Student: The target is a phage head-tail attachment protein from Rhodobacterales: MMTGLFDGVAGLLNDVFGGSVTHRPKVGLDRIRHWIFRAPPVEVEGEDGHSVLDVAPFLKVPRPDASSVSIGDLILPGNGNTYKVVNLQPSGSPAADAFVVFDLELVP
The starting design is an 83-residue minibinder: SLRAMRRARKKKIIRTFKKIVKSLLKNTSDKKLKKFIRKKFKIYLKMLRKLAKSEDPNAIEYMTKAVYDFLQEIGDEYEKLNQ

This is the structural model for those sequences.
Amino acid sequence: MMTGLFDGVAGLLNDVFGGSVTHRPKVGLDRIRHWIFRAPPVEVEGEDGHSVLDVAPFLKVPRPDASSVSIGDLILPGNGNTYKVVNLQPSGSPAADAFVVFDLELVP
Amino acid sequence: SLRAMRRARKKKIIRTFKKIVKSLLKNTSDKKLKKFIRKKFKIYLKMLRKLAKSEDPNAIEYMTKAVYDFLQEIGDEYEKLNQ
Repeated sequence: MMTGLFDGVAGLLNDVFGGSVTHRPKVGLDRIRHWIFRAPPVEVEGEDGHSVLDVAPFLKVPRPDASSVSIGDLILPGNGNTYKVVNLQPSGSPAADAFVVFDLELVP
Repeated sequence: SLRAMRRARKKKIIRTFKKIVKSLLKNTSDKKLKKFIRKKFKIYLKMLRKLAKSEDPNAIEYMTKAVYDFLQEIGDEYEKLNQ
């Protein structure tokens, strides 16, 4: 069976790797969700052309929940920072199709 | 305590990994793919157990990556067998 190999896997991944995040939509009430937030370091080219270390925060949301998240919504993952939803990432792996991945931007 | 919380997280990762493998084996009838899944399961389970015993402060991150690497290998083999 070509389809269905990874059925149920995204839920298991979210259960083990997810954590409490506050989703603050542009309209409506804050909701506490169990989603995957990460802010891995990445190398980016600085203004002078040299590499600098930055962070690339993202949020993985199970696909059934993803329609509740809009560009411009705020995400508070409990690390003391607030992030804004700015874009969607393309899917990168077979199991990733069960998630929608949002790029985040730190709100100063 | 933070040490107790880290140990619990490592145990949950291993428990969840086993559930993932059971799900994959249930979701396919392809004998070649099932054999590949079982082979990789043994390799990655050993790696996860070693990392779980480690005092490395990054052990949980390495365990997380190992679970994703496993899934990528299974997906790649699935595509290869169904090309």
Where do they meet?

Tutor: Mainly along the target's G4 to D7 loop and the helix after it, which presents V9, L12, L13, D15, V16 and F17. The binder lays helices 1 and 3 against this largely hydrophobic stretch. Every structure and outcome here is computed, not measured.

Student: Does S23->M improve predicted binding over the start?

Tutor: No, it is on a par. In binder helix 1, serine hydrogen-bonds to the backbone of target D7, whereas methionine lies against target G8, V9 and L12, apparently an even trade. The start remains our template, the best design so far.

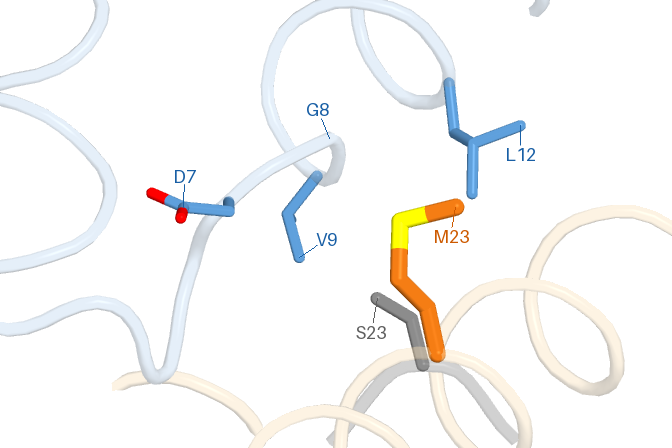
S23->M beside target D7, G8, V9 and L12, with the old side chain gray, the new one orange and target residues blue. Throughout, dashed lines are the polar contacts of just the one model drawn; the discussion ignores those that don't recur across predictions.

Student: Is S23->T/Y78->Q a gain or a loss?

Tutor: A predicted gain. Threonine gives up the bond to target D7 and only grazes the surface, while in helix 3 glutamine keeps target L5 but loses M2. These contacts don't explain the gain, and neither mutation can be credited alone. Both enter the template.

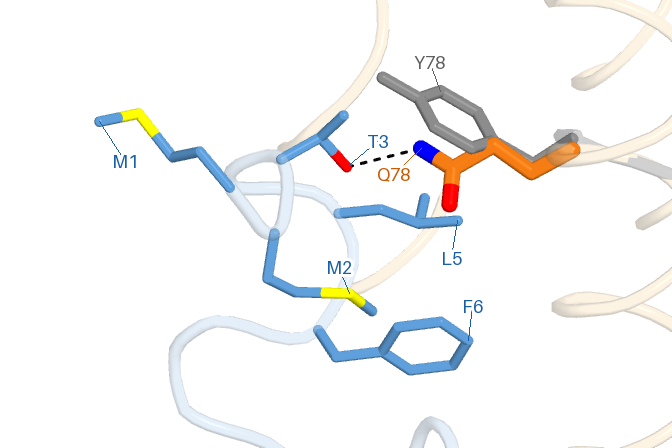
Y78->Q near target M2, L5 and F6.

Student: Does L33->Q/Y68->R retain, exceed or fall short of the template's binding?

Tutor: It is predicted to retain it. Position 33, in helix 2, loosens against target L5, and position 68, in helix 3, leaves target F17 without finding a stable partner. Neither original contact seems essential, and the template stays.

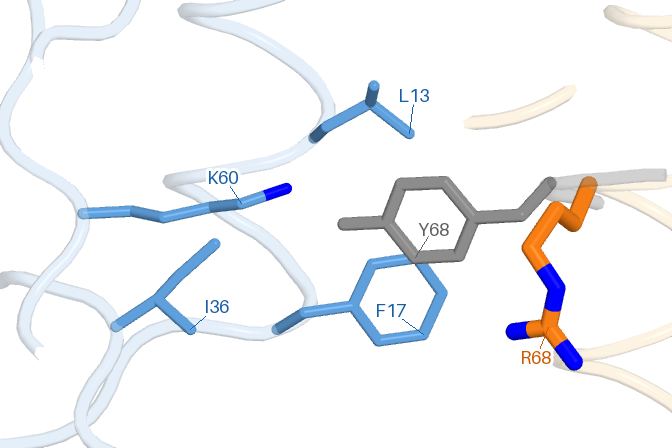
Y68->R near target L13, F17, I36 and K60.

Student: If built, would I20->S beat the template?

Tutor: Probably not; it is expected to fall far short. Isoleucine in helix 1 nestles among target V9, L12 and L13, which small, polar serine hardly reaches. Binder T23 picks up target V9, and binder Q72 bonds to target S93, but these apparently cannot replace that hydrophobic packing.

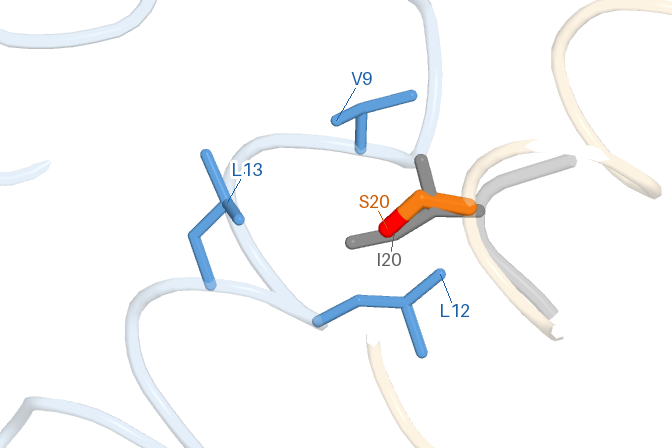
I20->S among target V9, L12 and L13.

Student: Does T64->W improve binding?

Tutor: No, predicted binding declines. Either residue meets target F17 from helix 3, but with tryptophan, binder Y68 loses F17 and binder K12 loses its bond to the target D15 backbone. The large ring may unsettle the surrounding fit.

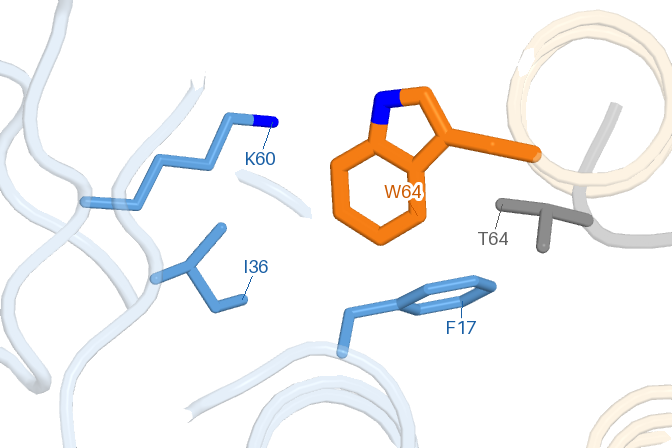
T64->W near target F17, I36 and K60.

Student: Is L24->F/Q78->R a gain or a loss?

Tutor: A computed loss. In helix 1, phenylalanine keeps leucine's contacts with target L5 and F6 and adds V9, while binder L71 loses V9. Arginine, like glutamine, touches target L5. Crowding is plausible, though either mutation could be responsible.

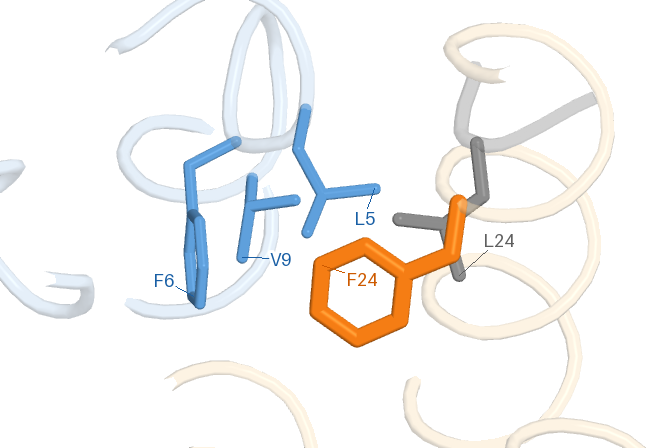
L24->F beside target L5, F6 and V9.

Student: How does N27->F compare with the template?

Tutor: It falls far short in the prediction. Asparagine, at the end of helix 1, hydrogen-bonds to the backbone of target G4, L5 and D7. A phenylalanine side chain cannot do that, which is the likely cause, but this variant cannot be placed reliably enough to read its contacts.

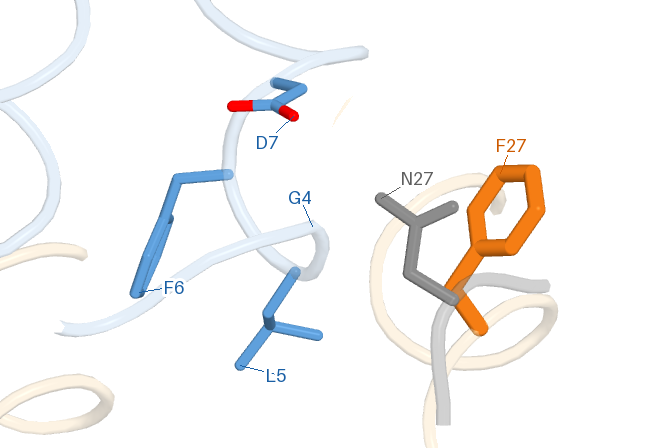
N27->F by target G4, L5, F6 and D7.

Student: Would R9->F beat the template?

Tutor: Most likely, yes; predicted binding improves. Arginine in helix 1 bonds to the backbone of target V16, whereas phenylalanine rests against both V16 and F17. Covering those nonpolar side chains seems worth more than the hydrogen bond. F9 joins T23 and Q78 in the template.

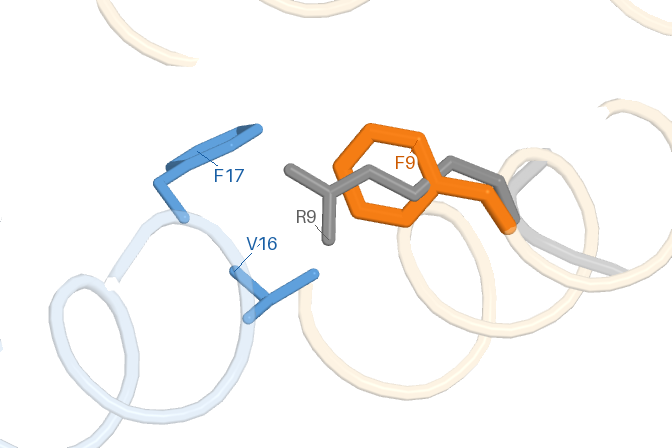
R9->F beside target V16 and F17.

Student: Does L33->F improve on that?

Tutor: No, modelled binding is level. The ring meets target L5 as leucine does, and binder Q78 gains a bond to the target M2 backbone without evident benefit. The template keeps L33.

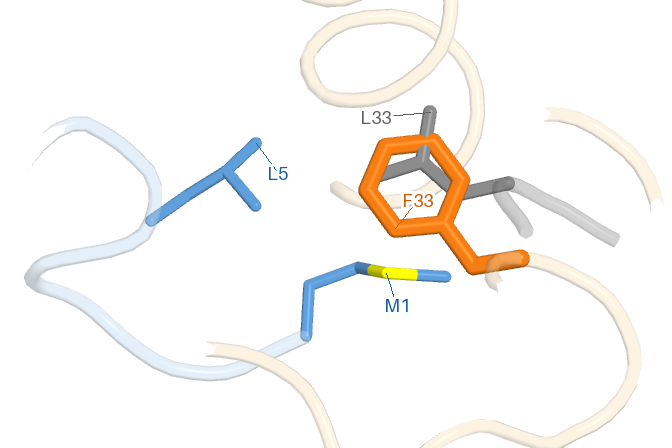
L33->F near target M1 and L5.

Student: Which way does T16->F/T64->L go?

Tutor: It is a large predicted loss. Position 16, in helix 1, adds target D15 to its contacts with L12 and V16, and position 64 adds target R38 to F17. However, binder K12 loses its bond to target D15. The larger residues may fit less well despite touching more, though their effects aren't separated.

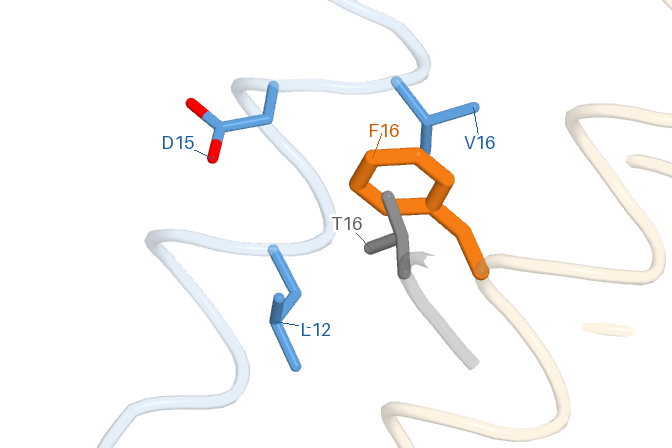
T16->F beside target L12, D15 and V16.

Student: Does K12->V match, exceed or trail the template?

Tutor: It is computed to trail it. Lysine reaches from helix 1 across target V16 to bond with the D15 backbone. Valine cannot make that bond and only brushes V16, which probably outweighs a new contact between binder L71 and target A95.

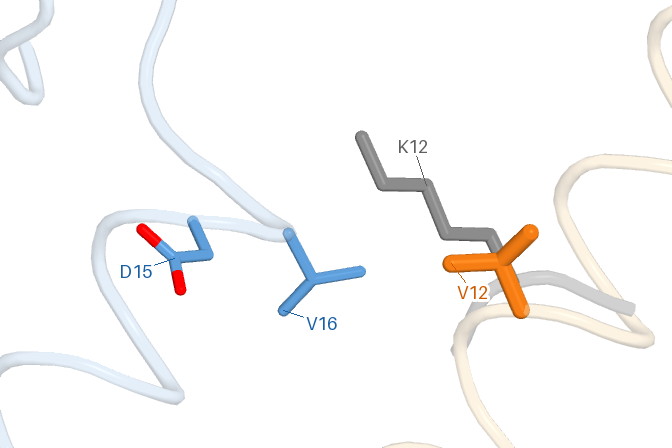
K12->V beside target D15 and V16.

Student: Would L24->N outdo the template?

Tutor: Probably not; predicted binding is far weaker. Asparagine bonds to the backbone of target L5 but gives up leucine's packing against L5 and F6. Binder T28 also loses L5, although binder I74 gains it. This spot appears to need nonpolar cover.

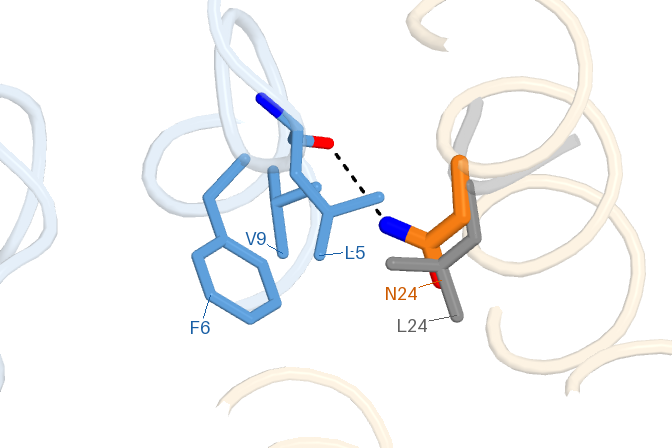
L24->N beside target L5, F6 and V9.

Student: Does L24->Y/Y68->I improve binding?

Tutor: No, predicted binding drops sharply. In the template, L24 meets target L5 and F6, and Y68 meets target L13. The variant has no dependable bound arrangement, so its contacts are unknown. Tyrosine may be too bulky at 24, but I68 could also contribute.

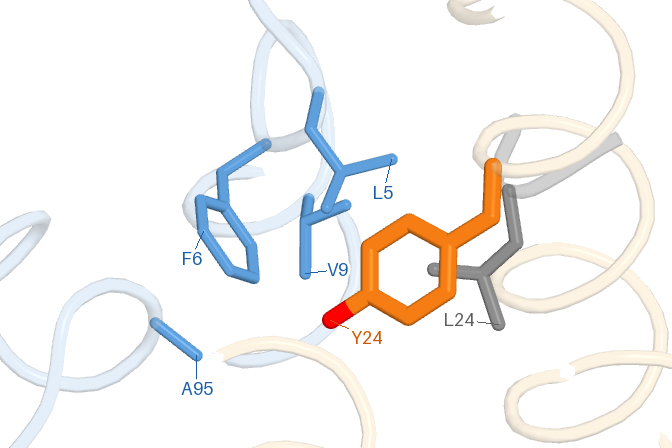
L24->Y near target L5, F6, V9 and A95.

Student: Is I13->F a gain or a loss?

Tutor: A modelled loss. Both side chains reach target F17 from helix 1, but with phenylalanine, binder L71 loses target L13. The ring may shift how the helices sit.

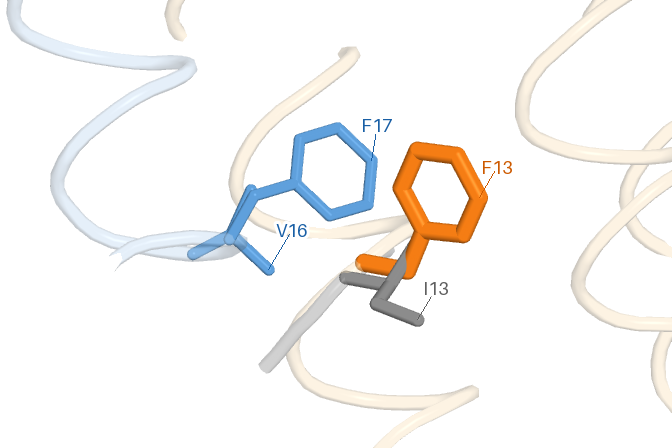
I13->F beside target V16 and F17.

Student: And where does I13->A stand against the template?

Tutor: Far below it, by prediction. Alanine loses target F17 and merely skims V16. Taken with the phenylalanine variant, this suggests that isoleucine is long enough to reach without disturbing its neighbours.

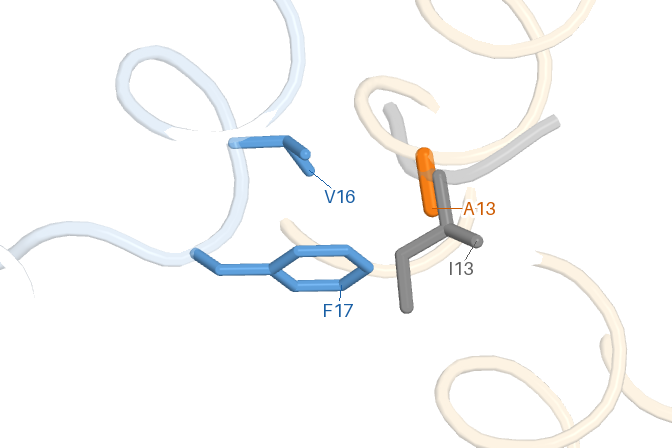
I13->A beside target V16 and F17.

Student: Would F9->M/Y68->F beat the template?

Tutor: Probably not; it is expected to bind much less well. Methionine keeps target V16 but loses F17, while position 68 extends from target L13 to F17 and K60. Binder V67 also gains F17, and binder E61 forms a salt bridge with target R38. Losing the ring at 9 may matter, but neither mutation is isolated.

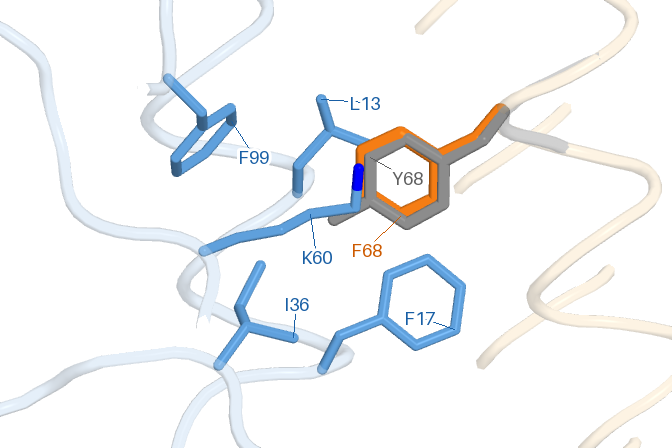
Y68->F near target L13, F17 and K60, with the old binder laid onto the new pose.

Student: Does N27->I/Y68->F improve binding?

Tutor: No, computed binding falls steeply. Isoleucine still touches target L5 but loses asparagine's bonds to the loop backbone. F68 adds target F17, K60 and F99, and binder E61 and V67 make the same gains as before. Meanwhile, binder F9, K12 and T28 lose target F17, the D15 bond and L5, respectively. The missing loop bonds would fit with N27->F, although both variants carrying F68 also fare poorly.

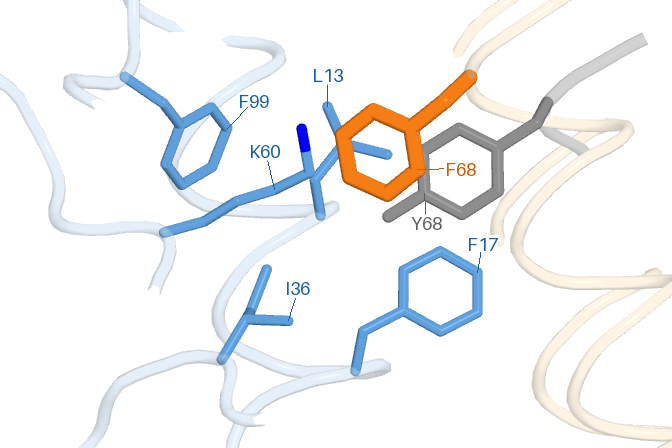
Y68->F near target L13, F17, K60 and F99.

Student: Is F9->Y a gain or a loss?

Tutor: Seemingly neither; the prediction is a wash. Tyrosine stays against target V16 and bonds to its backbone, perhaps offsetting the lost contact with F17. The template keeps F9.

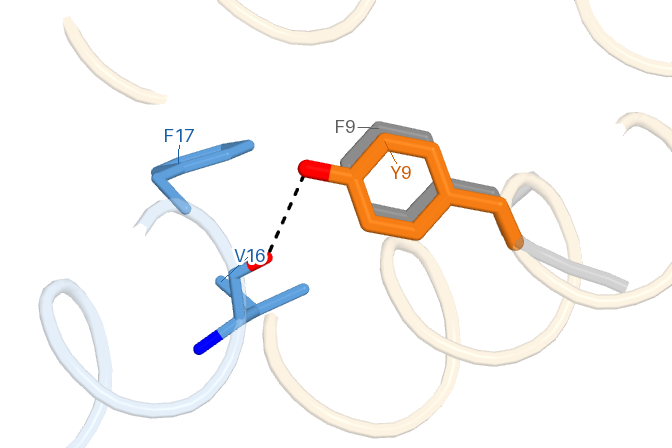
F9->Y beside target V16 and F17.

Student: Does F9->K/Q78->N retain, exceed or fall short of the template's binding?

Tutor: It is predicted to fall far short. Lysine replaces packing against target V16 and F17 with a V16 backbone bond, much like the starting arginine. Asparagine keeps glutamine's contact with target L5. The lost ring is the likelier cause, though N78 may share in it.

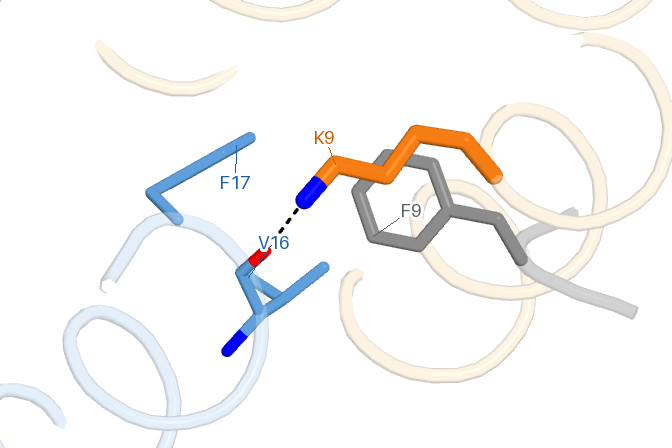
F9->K beside target V16 and F17.

Student: Which design ranks highest overall?

Tutor: R9->F/S23->T/Y78->Q, which has a confidently modelled interface and is predicted to bind far better than the start: SLRAMRRAFKKKIIRTFKKIVKTLLKNTSDKKLKKFIRKKFKIYLKMLRKLAKSEDPNAIEYMTKAVYDFLQEIGDEQEKLNQ

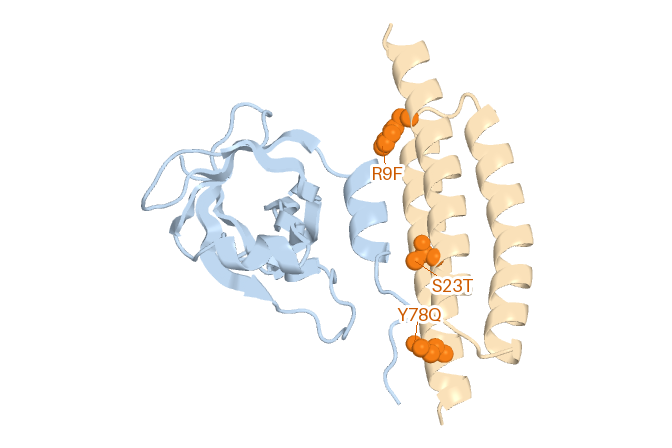
The whole final complex, with the target pale blue, the binder pale orange and side chains that differ from the start as orange spheres.

Student: So what does this target want from a binder?

Tutor: The predictions favor a closely fitted hydrophobic face. That means medium-sized aliphatic residues, with binder I13 on target F17, binder I20 among target V9, L12 and L13, and binder L24 on target L5 and F6. An aromatic ring, phenylalanine or tyrosine, suits binder position 9 over target V16.

They also favor polar side chains that reach the target's backbone: binder N27 at the G4 to D7 loop, and binder K12 at D15. Binder T23 and Q78 are favored as a pair, while position 33 is tolerant.

They disfavor small residues at binder positions 13 and 20, polar ones at 20 and 24, and nonpolar replacements at 12 and 27. Variants with added bulk at 13, 16, 24 or 64 also rank lower, although at 16 and 24 that evidence comes only from paired mutations.